# Mutating a minibinder against an NTF2 fold immunity protein

The surface covered by this binder consisted of a short exposed strand, the loops around it, and a neighbouring helical face bearing aromatic and charged side chains. It belonged to an NTF2 fold immunity protein domain-containing protein from Prevotellaceae. None of the binders was made or assayed; all structures and binding effects are computed predictions.

Target sequence: MDKIEIAKNRLSNFIKAMNSWEKECNKIEEEDIDETEQFRLQKQMLTDIFSEYCTERKRQNGRPNTISYGAEGSFEYDPEEERIINTNECENKVLITTKREKPMQEEFIYTLLWKGGNWLLDSKKRYSRWKNKWEVVSL

Starting binder, 94 residues: GRAEIERRLEVVAADIAAGTEAEGLPPVRHSVFSHDDFNDRGEPVIVYNVVFKAVVNGYGQHHRFFADNPEDLLSDDAVEHMFEAVLDKVRRRA

The two are predicted to dock like this:
Amino acid sequence: MDKIEIAKNRLSNFIKAMNSWEKECNKIEEEDIDETEQFRLQKQMLTDIFSEYCTERKRQNGRPNTISYGAEGSFEYDPEEERIINTNECENKVLITTKREKPMQEEFIYTLLWKGGNWLLDSKKRYSRWKNKWEVVSL
Amino acid sequence: GRAEIERRLEVVAADIAAGTEAEGLPPVRHSVFSHDDFNDRGEPVIVYNVVFKAVVNGYGQHHRFFADNPEDLLSDDAVEHMFEAVLDKVRRRA
Repeated sequence: MDKIEIAKNRLSNFIKAMNSWEKECNKIEEEDIDETEQFRLQKQMLTDIFSEYCTERKRQNGRPNTISYGAEGSFEYDPEEERIINTNECENKVLITTKREKPMQEEFIYTLLWKGGNWLLDSKKRYSRWKNKWEVVSL
Repeated sequence: GRAEIERRLEVVAADIAAGTEAEGLPPVRHSVFSHDDFNDRGEPVIVYNVVFKAVVNGYGQHHRFFADNPEDLLSDDAVEHMFEAVLDKVRRRA
């Protein structure tokens, strides 16, 4: 399996992990668990995902240093809706473009870096149709 | 102290929620609390939380900001980032 296919698999697995995390967050919220325990469970799982899949960039204004998730029908990550439509490789960097149709049309570009023998997610952009440009968003 | 920090965060959260309402967007519920915890070095800390919840066109959204240093939530830059993050979530669903 070449390095591009490995990068695509890393992104797909990250999307699956984040989707599972969002589903678990909703389940925890519905179980009326103490707010402190909710926080600790949600943060630990999220931190574990970022530790495995992402670069060690400080993300003070985003996940895993914030907790943000949607409910059924509006998950921020959904492996059944988001598909890879393009890849572009440059040196030790891969840009993977994705598209999703539901709940609304969105396009993303993920930047992955080859570090320590792994493709790691470094950043994400979302296309703004209103501004006609790509904007950096949190992972 | 701890109680005063929470009171100041309640004001911040209320201002953000009022700001989303002033934009003509659906109401955003908010809450503030704190708890004892440990940082990455195993040192005891207090973690402050500001939580926003909204239902927009039937879609639920949850956003929790947290820090053990209160200025990471109370500074003008922090408040602006929280407001922009909340607005982004609500507007995309409206």

In the starting model, the binder's third strand paired with the target's strand through backbone hydrogen bonds to Ile67 and Tyr69. Its first two strands faced the target's helical surface, and its third helix reached target Asn61, Glu106 and Arg126. Each round mutated the parent sequence, meaning the best design so far, and was judged against it.

## Round 1: K53M

K53M was predicted to leave binding about the same. On the binder's second strand, Lys53 had formed a salt bridge with target Glu29, whereas neutral methionine found no lasting partner. The bridge apparently contributed little, as is common for ion pairs exposed to water.

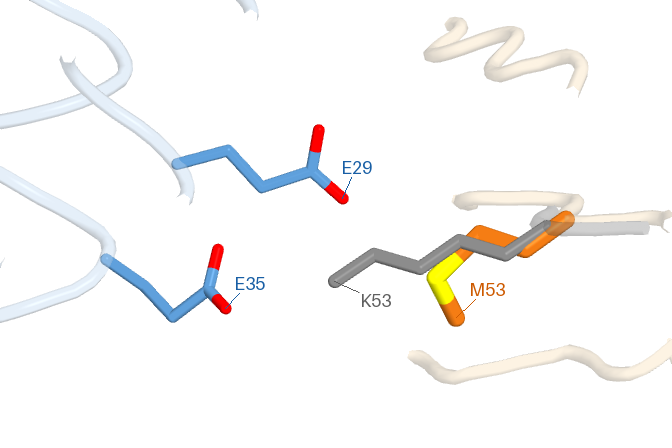
K53M near target Glu29 and Glu35, with the old side chain in gray, the new one in orange and target residues in blue. In every panel, a dashed line is a polar contact in that particular model; some don't hold up in repeat predictions, and the text doesn't count them.

## Round 2: D36E

D36E made no appreciable difference to predicted binding. This first-strand residue hydrogen-bonded to target Arg40 through its backbone, and the bond survived the lengthening of the side chain.

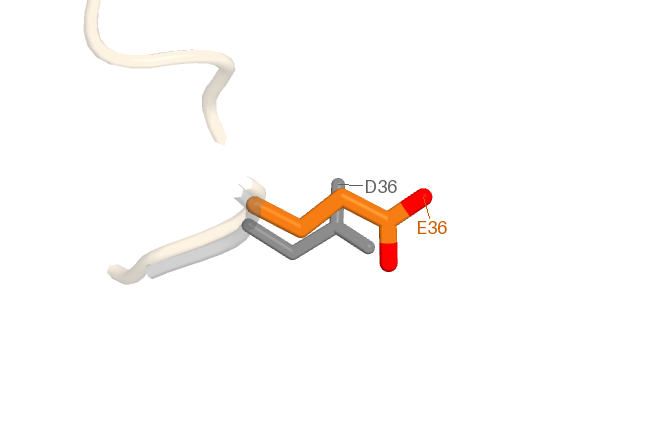
D36E, with no target residue near enough to be drawn.

## Round 3: Y59P+F66A

Together, Y59P+F66A were predicted to weaken binding greatly. On the binder's third strand, Tyr59 had rested against target Gly73 and Ser74, and Phe66 against target Phe39, Lys43, Asn65, Thr66 and Ile67. The variant could not be placed reliably on the target. Proline may have distorted the strand, or alanine may have left a cavity, but the pair did not separate these effects.

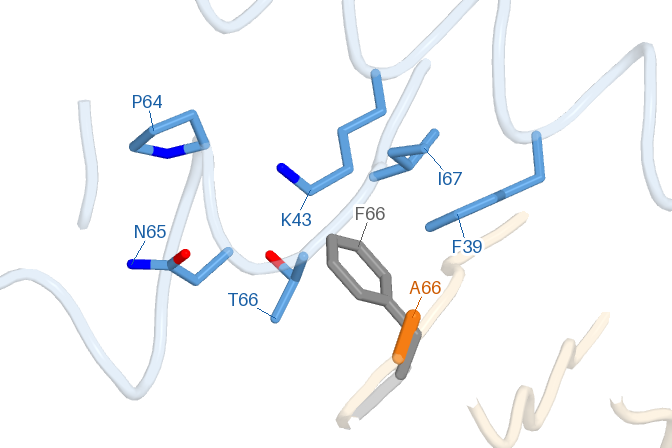
F66A laid onto the parent's pose, with target Phe39, Lys43 and Pro64 through Ile67.

## Round 4: H35N

H35N was predicted to weaken binding sharply. First-strand His35 had lain against target Thr36 and Phe39. Asparagine retained only the Thr36 contact, and the salt bridge from binder Asp37 to target Arg40 disappeared. These losses accompanied the drop, but did not establish its cause.

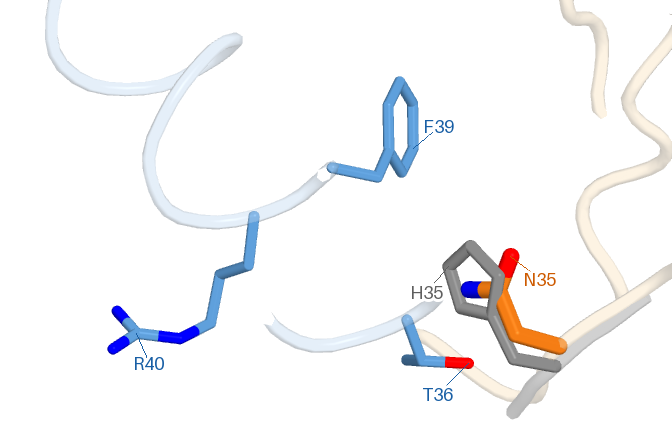
H35N beside target Thr36, Phe39 and Arg40.

## Round 5: H62R

With H62R, predicted binding stayed level. Arginine preserved this third-strand position's backbone pairing and packing with target Tyr69, but gave up histidine's additional hydrogen bond to it. It gained salt bridges to target Glu29 and Glu35 and a hydrogen bond to Gln38. The cost of ordering a flexible side chain may have cancelled those gains.

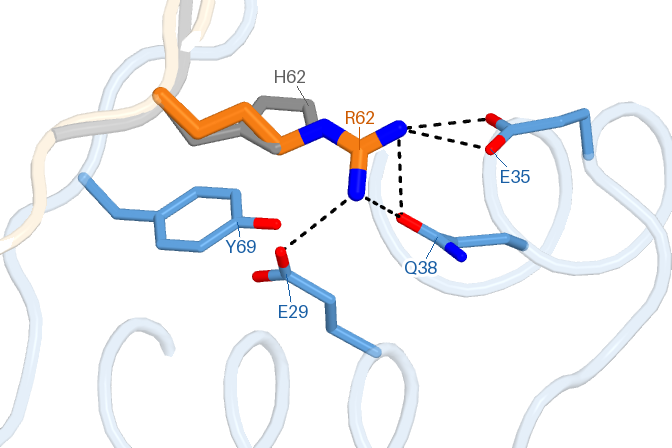
H62R among target Glu29, Glu35, Gln38 and Tyr69.

## Round 6: F66E

F66E was predicted to weaken binding severely. With glutamate replacing the binder's ring, no dependable binding arrangement emerged. The site beside target Phe39 and Ile67 probably needed a large nonpolar group, whereas a carboxylate would pay heavily for shedding its water there.

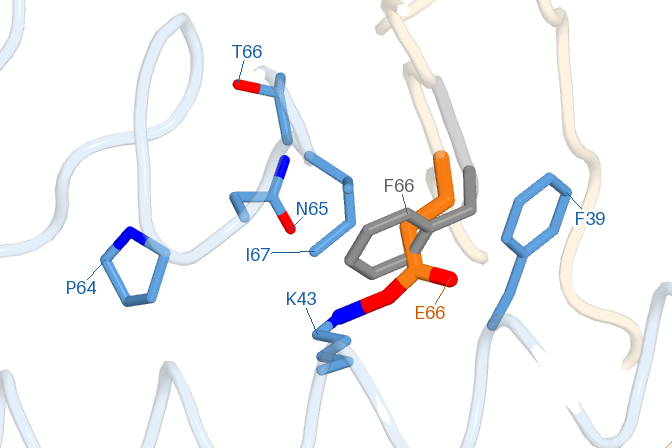
F66E with target Phe39, Lys43 and Pro64 through Ile67.

## Round 7: N49P

The second-strand mutation N49P was predicted to weaken binding by a wide margin. Asn49 had only grazed target Phe39, and proline sat more firmly against it. Although new contacts appeared elsewhere, binder Asp37 and Arg64 lost their salt bridges to target Arg40 and Glu35, respectively. Proline lacks a backbone amide hydrogen and may have disturbed the binder's sheet.

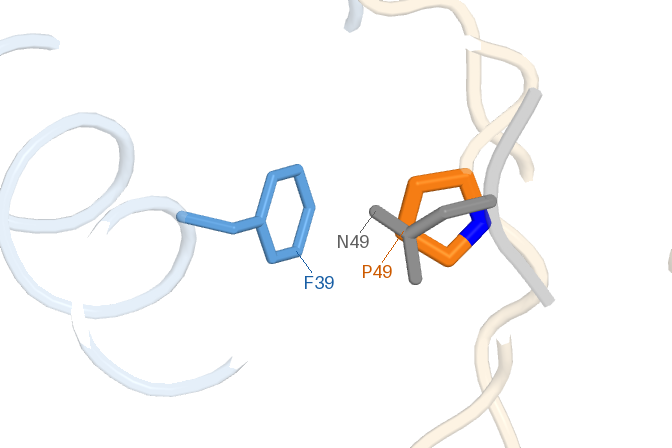
N49P next to target Phe39.

## Round 8: H35S

H35S left predicted binding essentially unchanged. Like asparagine, serine kept the contact with target Thr36 and lost Phe39, and binder Asp37 again lost its bridge to target Arg40. Those shared losses therefore could not by themselves explain round 4. Here binder Asn49 settled against target Phe39 and binder Arg64 hydrogen-bonded to target Gln42, which may have compensated.

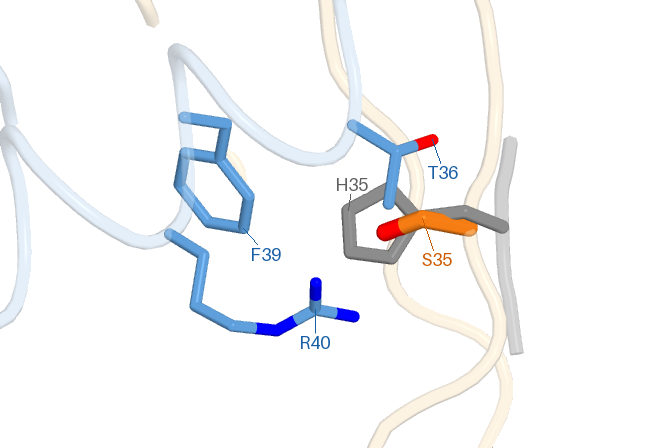
H35S beside target Thr36, Phe39 and Arg40.

## Round 9: G60K

G60K was predicted to strengthen binding, and the variant became the parent sequence. Third-strand Gly60 had made a backbone hydrogen bond with target Ala71. Lysine instead leaned on Ala71, hydrogen-bonded to target Asn26 and formed a salt bridge with target Glu29. Its long hydrocarbon stem and charged tip plausibly let it engage both loop and helix.

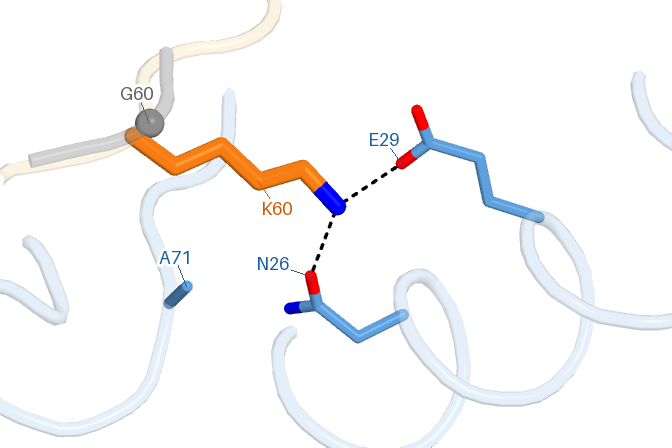
G60K with target Asn26, Glu29 and Ala71.

## Round 10: V47Y+K53E

Predicted binding held steady under V47Y+K53E. On the second strand, tyrosine contacted target Phe39 as valine had, while Glu53 put a negative charge near target Glu29 in place of a salt bridge. Both positions seemed tolerant, although opposing effects could have cancelled.

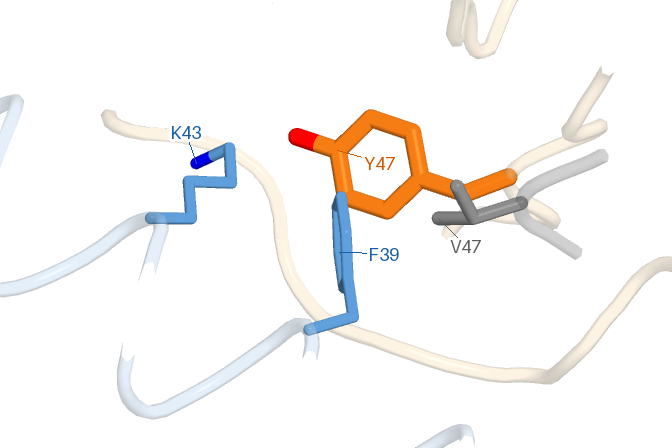
V47Y near target Phe39 and Lys43.

## Round 11: H63F

H63F had little effect on predicted binding. Third-strand His63 had rested on target Ser68, while phenylalanine merely brushed Ile67 and Ser68, suggesting that a nonpolar ring had little to grip here. Binder Lys89 gained packing with target Glu76 but also approached the like-charged Arg126.

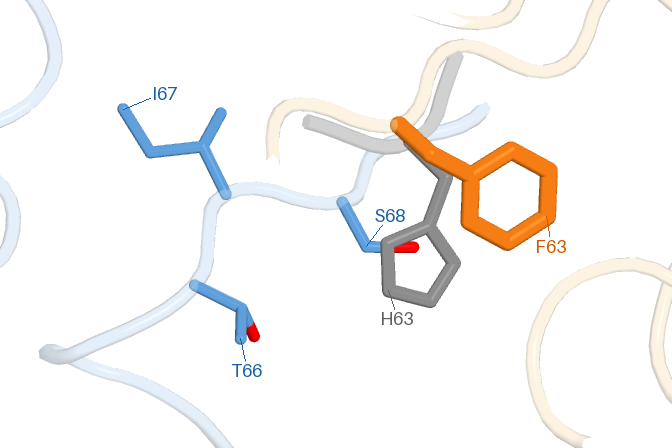
H63F alongside target Thr66, Ile67 and Ser68.

## Round 12: K60N

K60N was predicted to weaken binding. Asparagine lost lysine's links to target Asn26 and Glu29 and only skimmed the region around Ala71, probably because it was too short and uncharged. New contacts from binder Tyr59 to target Glu72 and binder Gln61 to target Ser74 did not make up the difference, so Lys60 stayed.

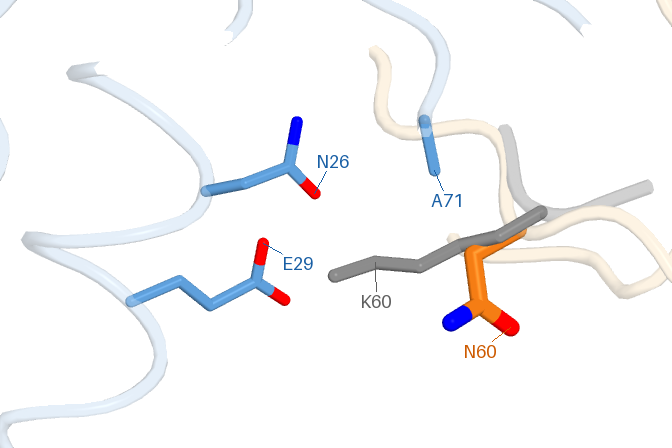
K60N with target Asn26, Glu29 and Ala71.

## Round 13: K60Q+F66D

The pair K60Q+F66D was predicted to weaken binding drastically, and gave no trustworthy model of the complex. It removed the positive charge facing target Glu29 and replaced the ring beside target Phe39 with an acid. By analogy with F66E, aspartate could have been enough, but glutamine's share remained unknown.

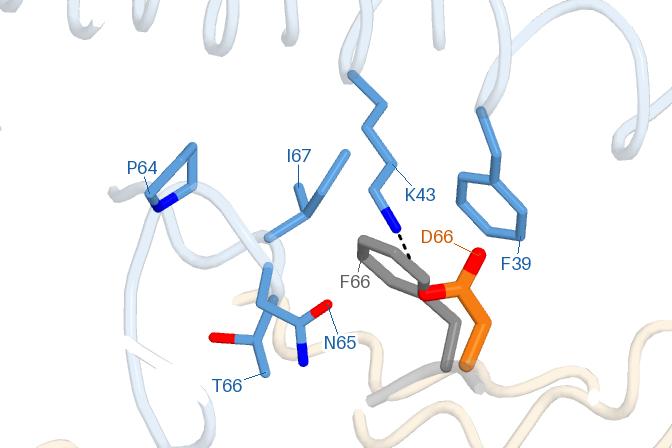
F66D with target Phe39, Lys43 and Pro64 through Ile67.

## Round 14: K53R

K53R was predicted neither to strengthen nor to weaken binding noticeably. Arginine kept the salt bridge to target Glu29 and added one to Glu35. As with methionine earlier, changing the ion pairs at binder position 53 seemed to matter little.

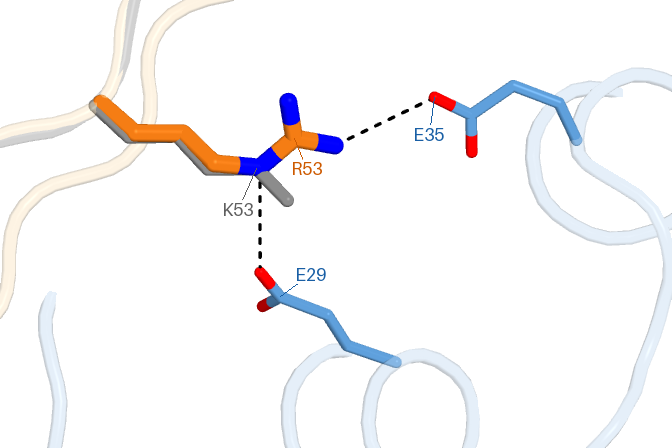
K53R near target Glu29 and Glu35.

## Round 15: D36E

Repeated on the parent sequence carrying Lys60, D36E again left predicted binding where it was. The hydrogen bond to target Arg40 persisted, as would be expected of a contact made by the binder's backbone.

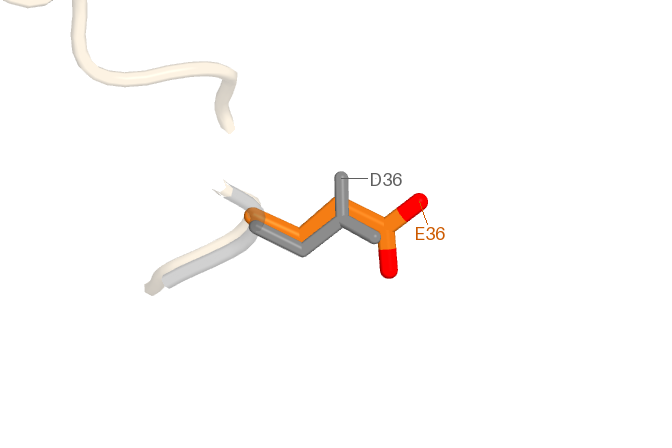
D36E, shown without target residues because none lay close enough.

## Round 16: Q61F+F66M

Q61F+F66M was predicted to weaken binding substantially. Binder position 61 made only glancing contacts before and after. Met66 retained most of phenylalanine's neighbours but lost target Lys43. Elsewhere, binder Lys60 gained a backbone hydrogen bond to target Ser74, but binder Val47 left target Phe39, and the bridges to target Arg40 and Glu35 broke. Flexible methionine may have been a poor substitute for a flat ring, though Q61F could also have contributed.

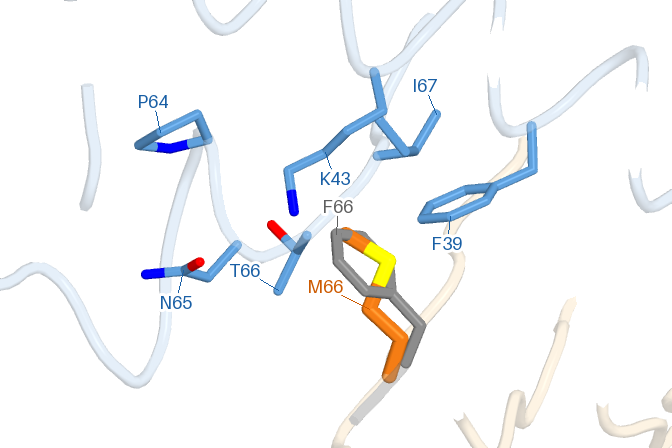
F66M with target Phe39, Lys43 and Pro64 through Ile67.

## Round 17: H63Q+R64H

H63Q+R64H was predicted to strengthen binding, and both mutations joined Lys60 in the parent sequence. On the third strand, Gln63 hydrogen-bonded to target Ser68, where histidine had simply packed. His64 gave up arginine's salt bridge to target Glu35 but kept the packing with Phe39 and Ile67 and the backbone bond to Ile67.

Binder Gln61 also regained a hydrogen bond to target Ser74, and binder Arg93 reached target Pro103. An amide suited to serine and a more compact side chain beside Phe39 may have seated the strand better, but neither mutation was tried alone.

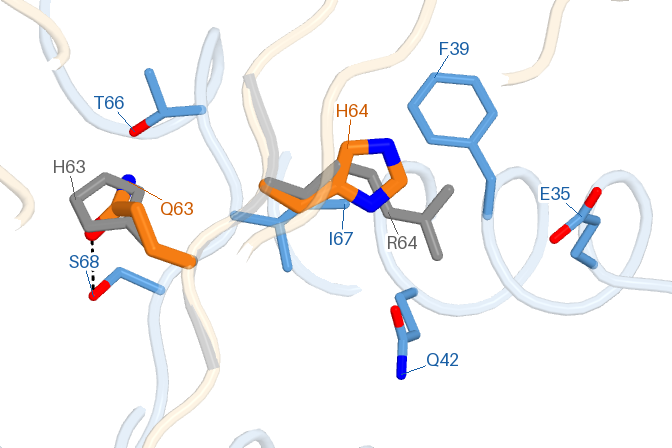
H63Q+R64H with target Glu35, Phe39, Gln42 and Thr66 through Ser68.

## Round 18: Q61K+F66K

Q61K+F66K was predicted to weaken binding greatly, leaving the binder's placement uncertain. Binder Gln61 had hydrogen-bonded to target Ser74, and binder Phe66 had occupied the site beside target Phe39. A positive charge probably suited that site no better than a negative one, although Q61K may have added to the damage.

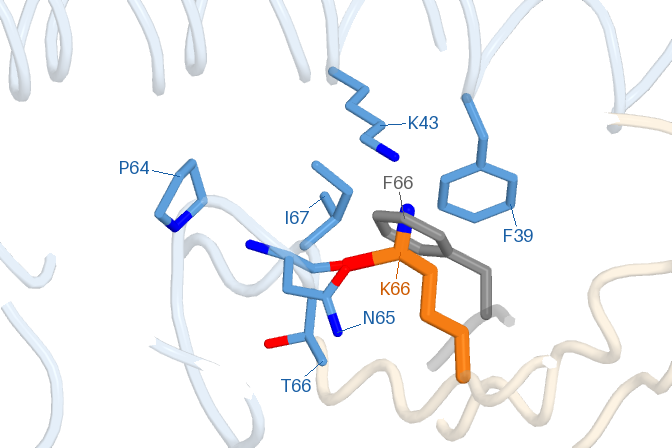
F66K with target Phe39, Lys43 and Pro64 through Ile67.

## The resulting design: G60K+H63Q+R64H

The best design came from round 17. Its mutations, G60K+H63Q+R64H, were together predicted to strengthen binding greatly over the start, and its interface was modelled with confidence.

Final sequence: GRAEIERRLEVVAADIAAGTEAEGLPPVRHSVFSHDDFNDRGEPVIVYNVVFKAVVNGYKQHQHFFADNPEDLLSDDAVEHMFEAVLDKVRRRA

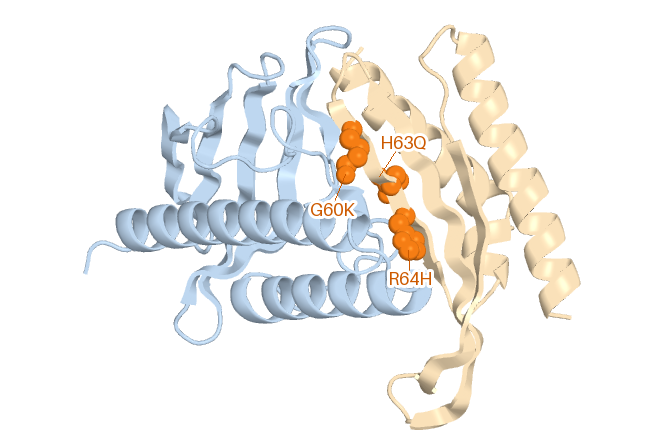
The whole final complex, with the target in pale blue, the binder in pale orange and the side chains of G60K+H63Q+R64H as orange spheres.

## What this target wants from a binder

The predictions favored a binder strand paired with target Ile67 through Tyr69, carrying a large aromatic side chain at position 66 beside target Phe39. Every variant lacking Phe66 fared far worse, although only glutamate was tried alone.

They also favored lysine over glycine or asparagine at binder position 60. In the final model it retained only its packing with target Ala71, so its stem may have mattered as well as its charge. Glutamine at 63 and histidine at 64 were favored as a pair, offering a hydrogen bond to target Ser68 and packing against target Phe39 and Ile67.

Extra salt bridges from binder positions 53 and 62 brought no predicted gain, nor did a longer acid at 36. The predictions argued against charge at 66, proline at 49 within the sheet, and asparagine at 35, even though serine was tolerated there.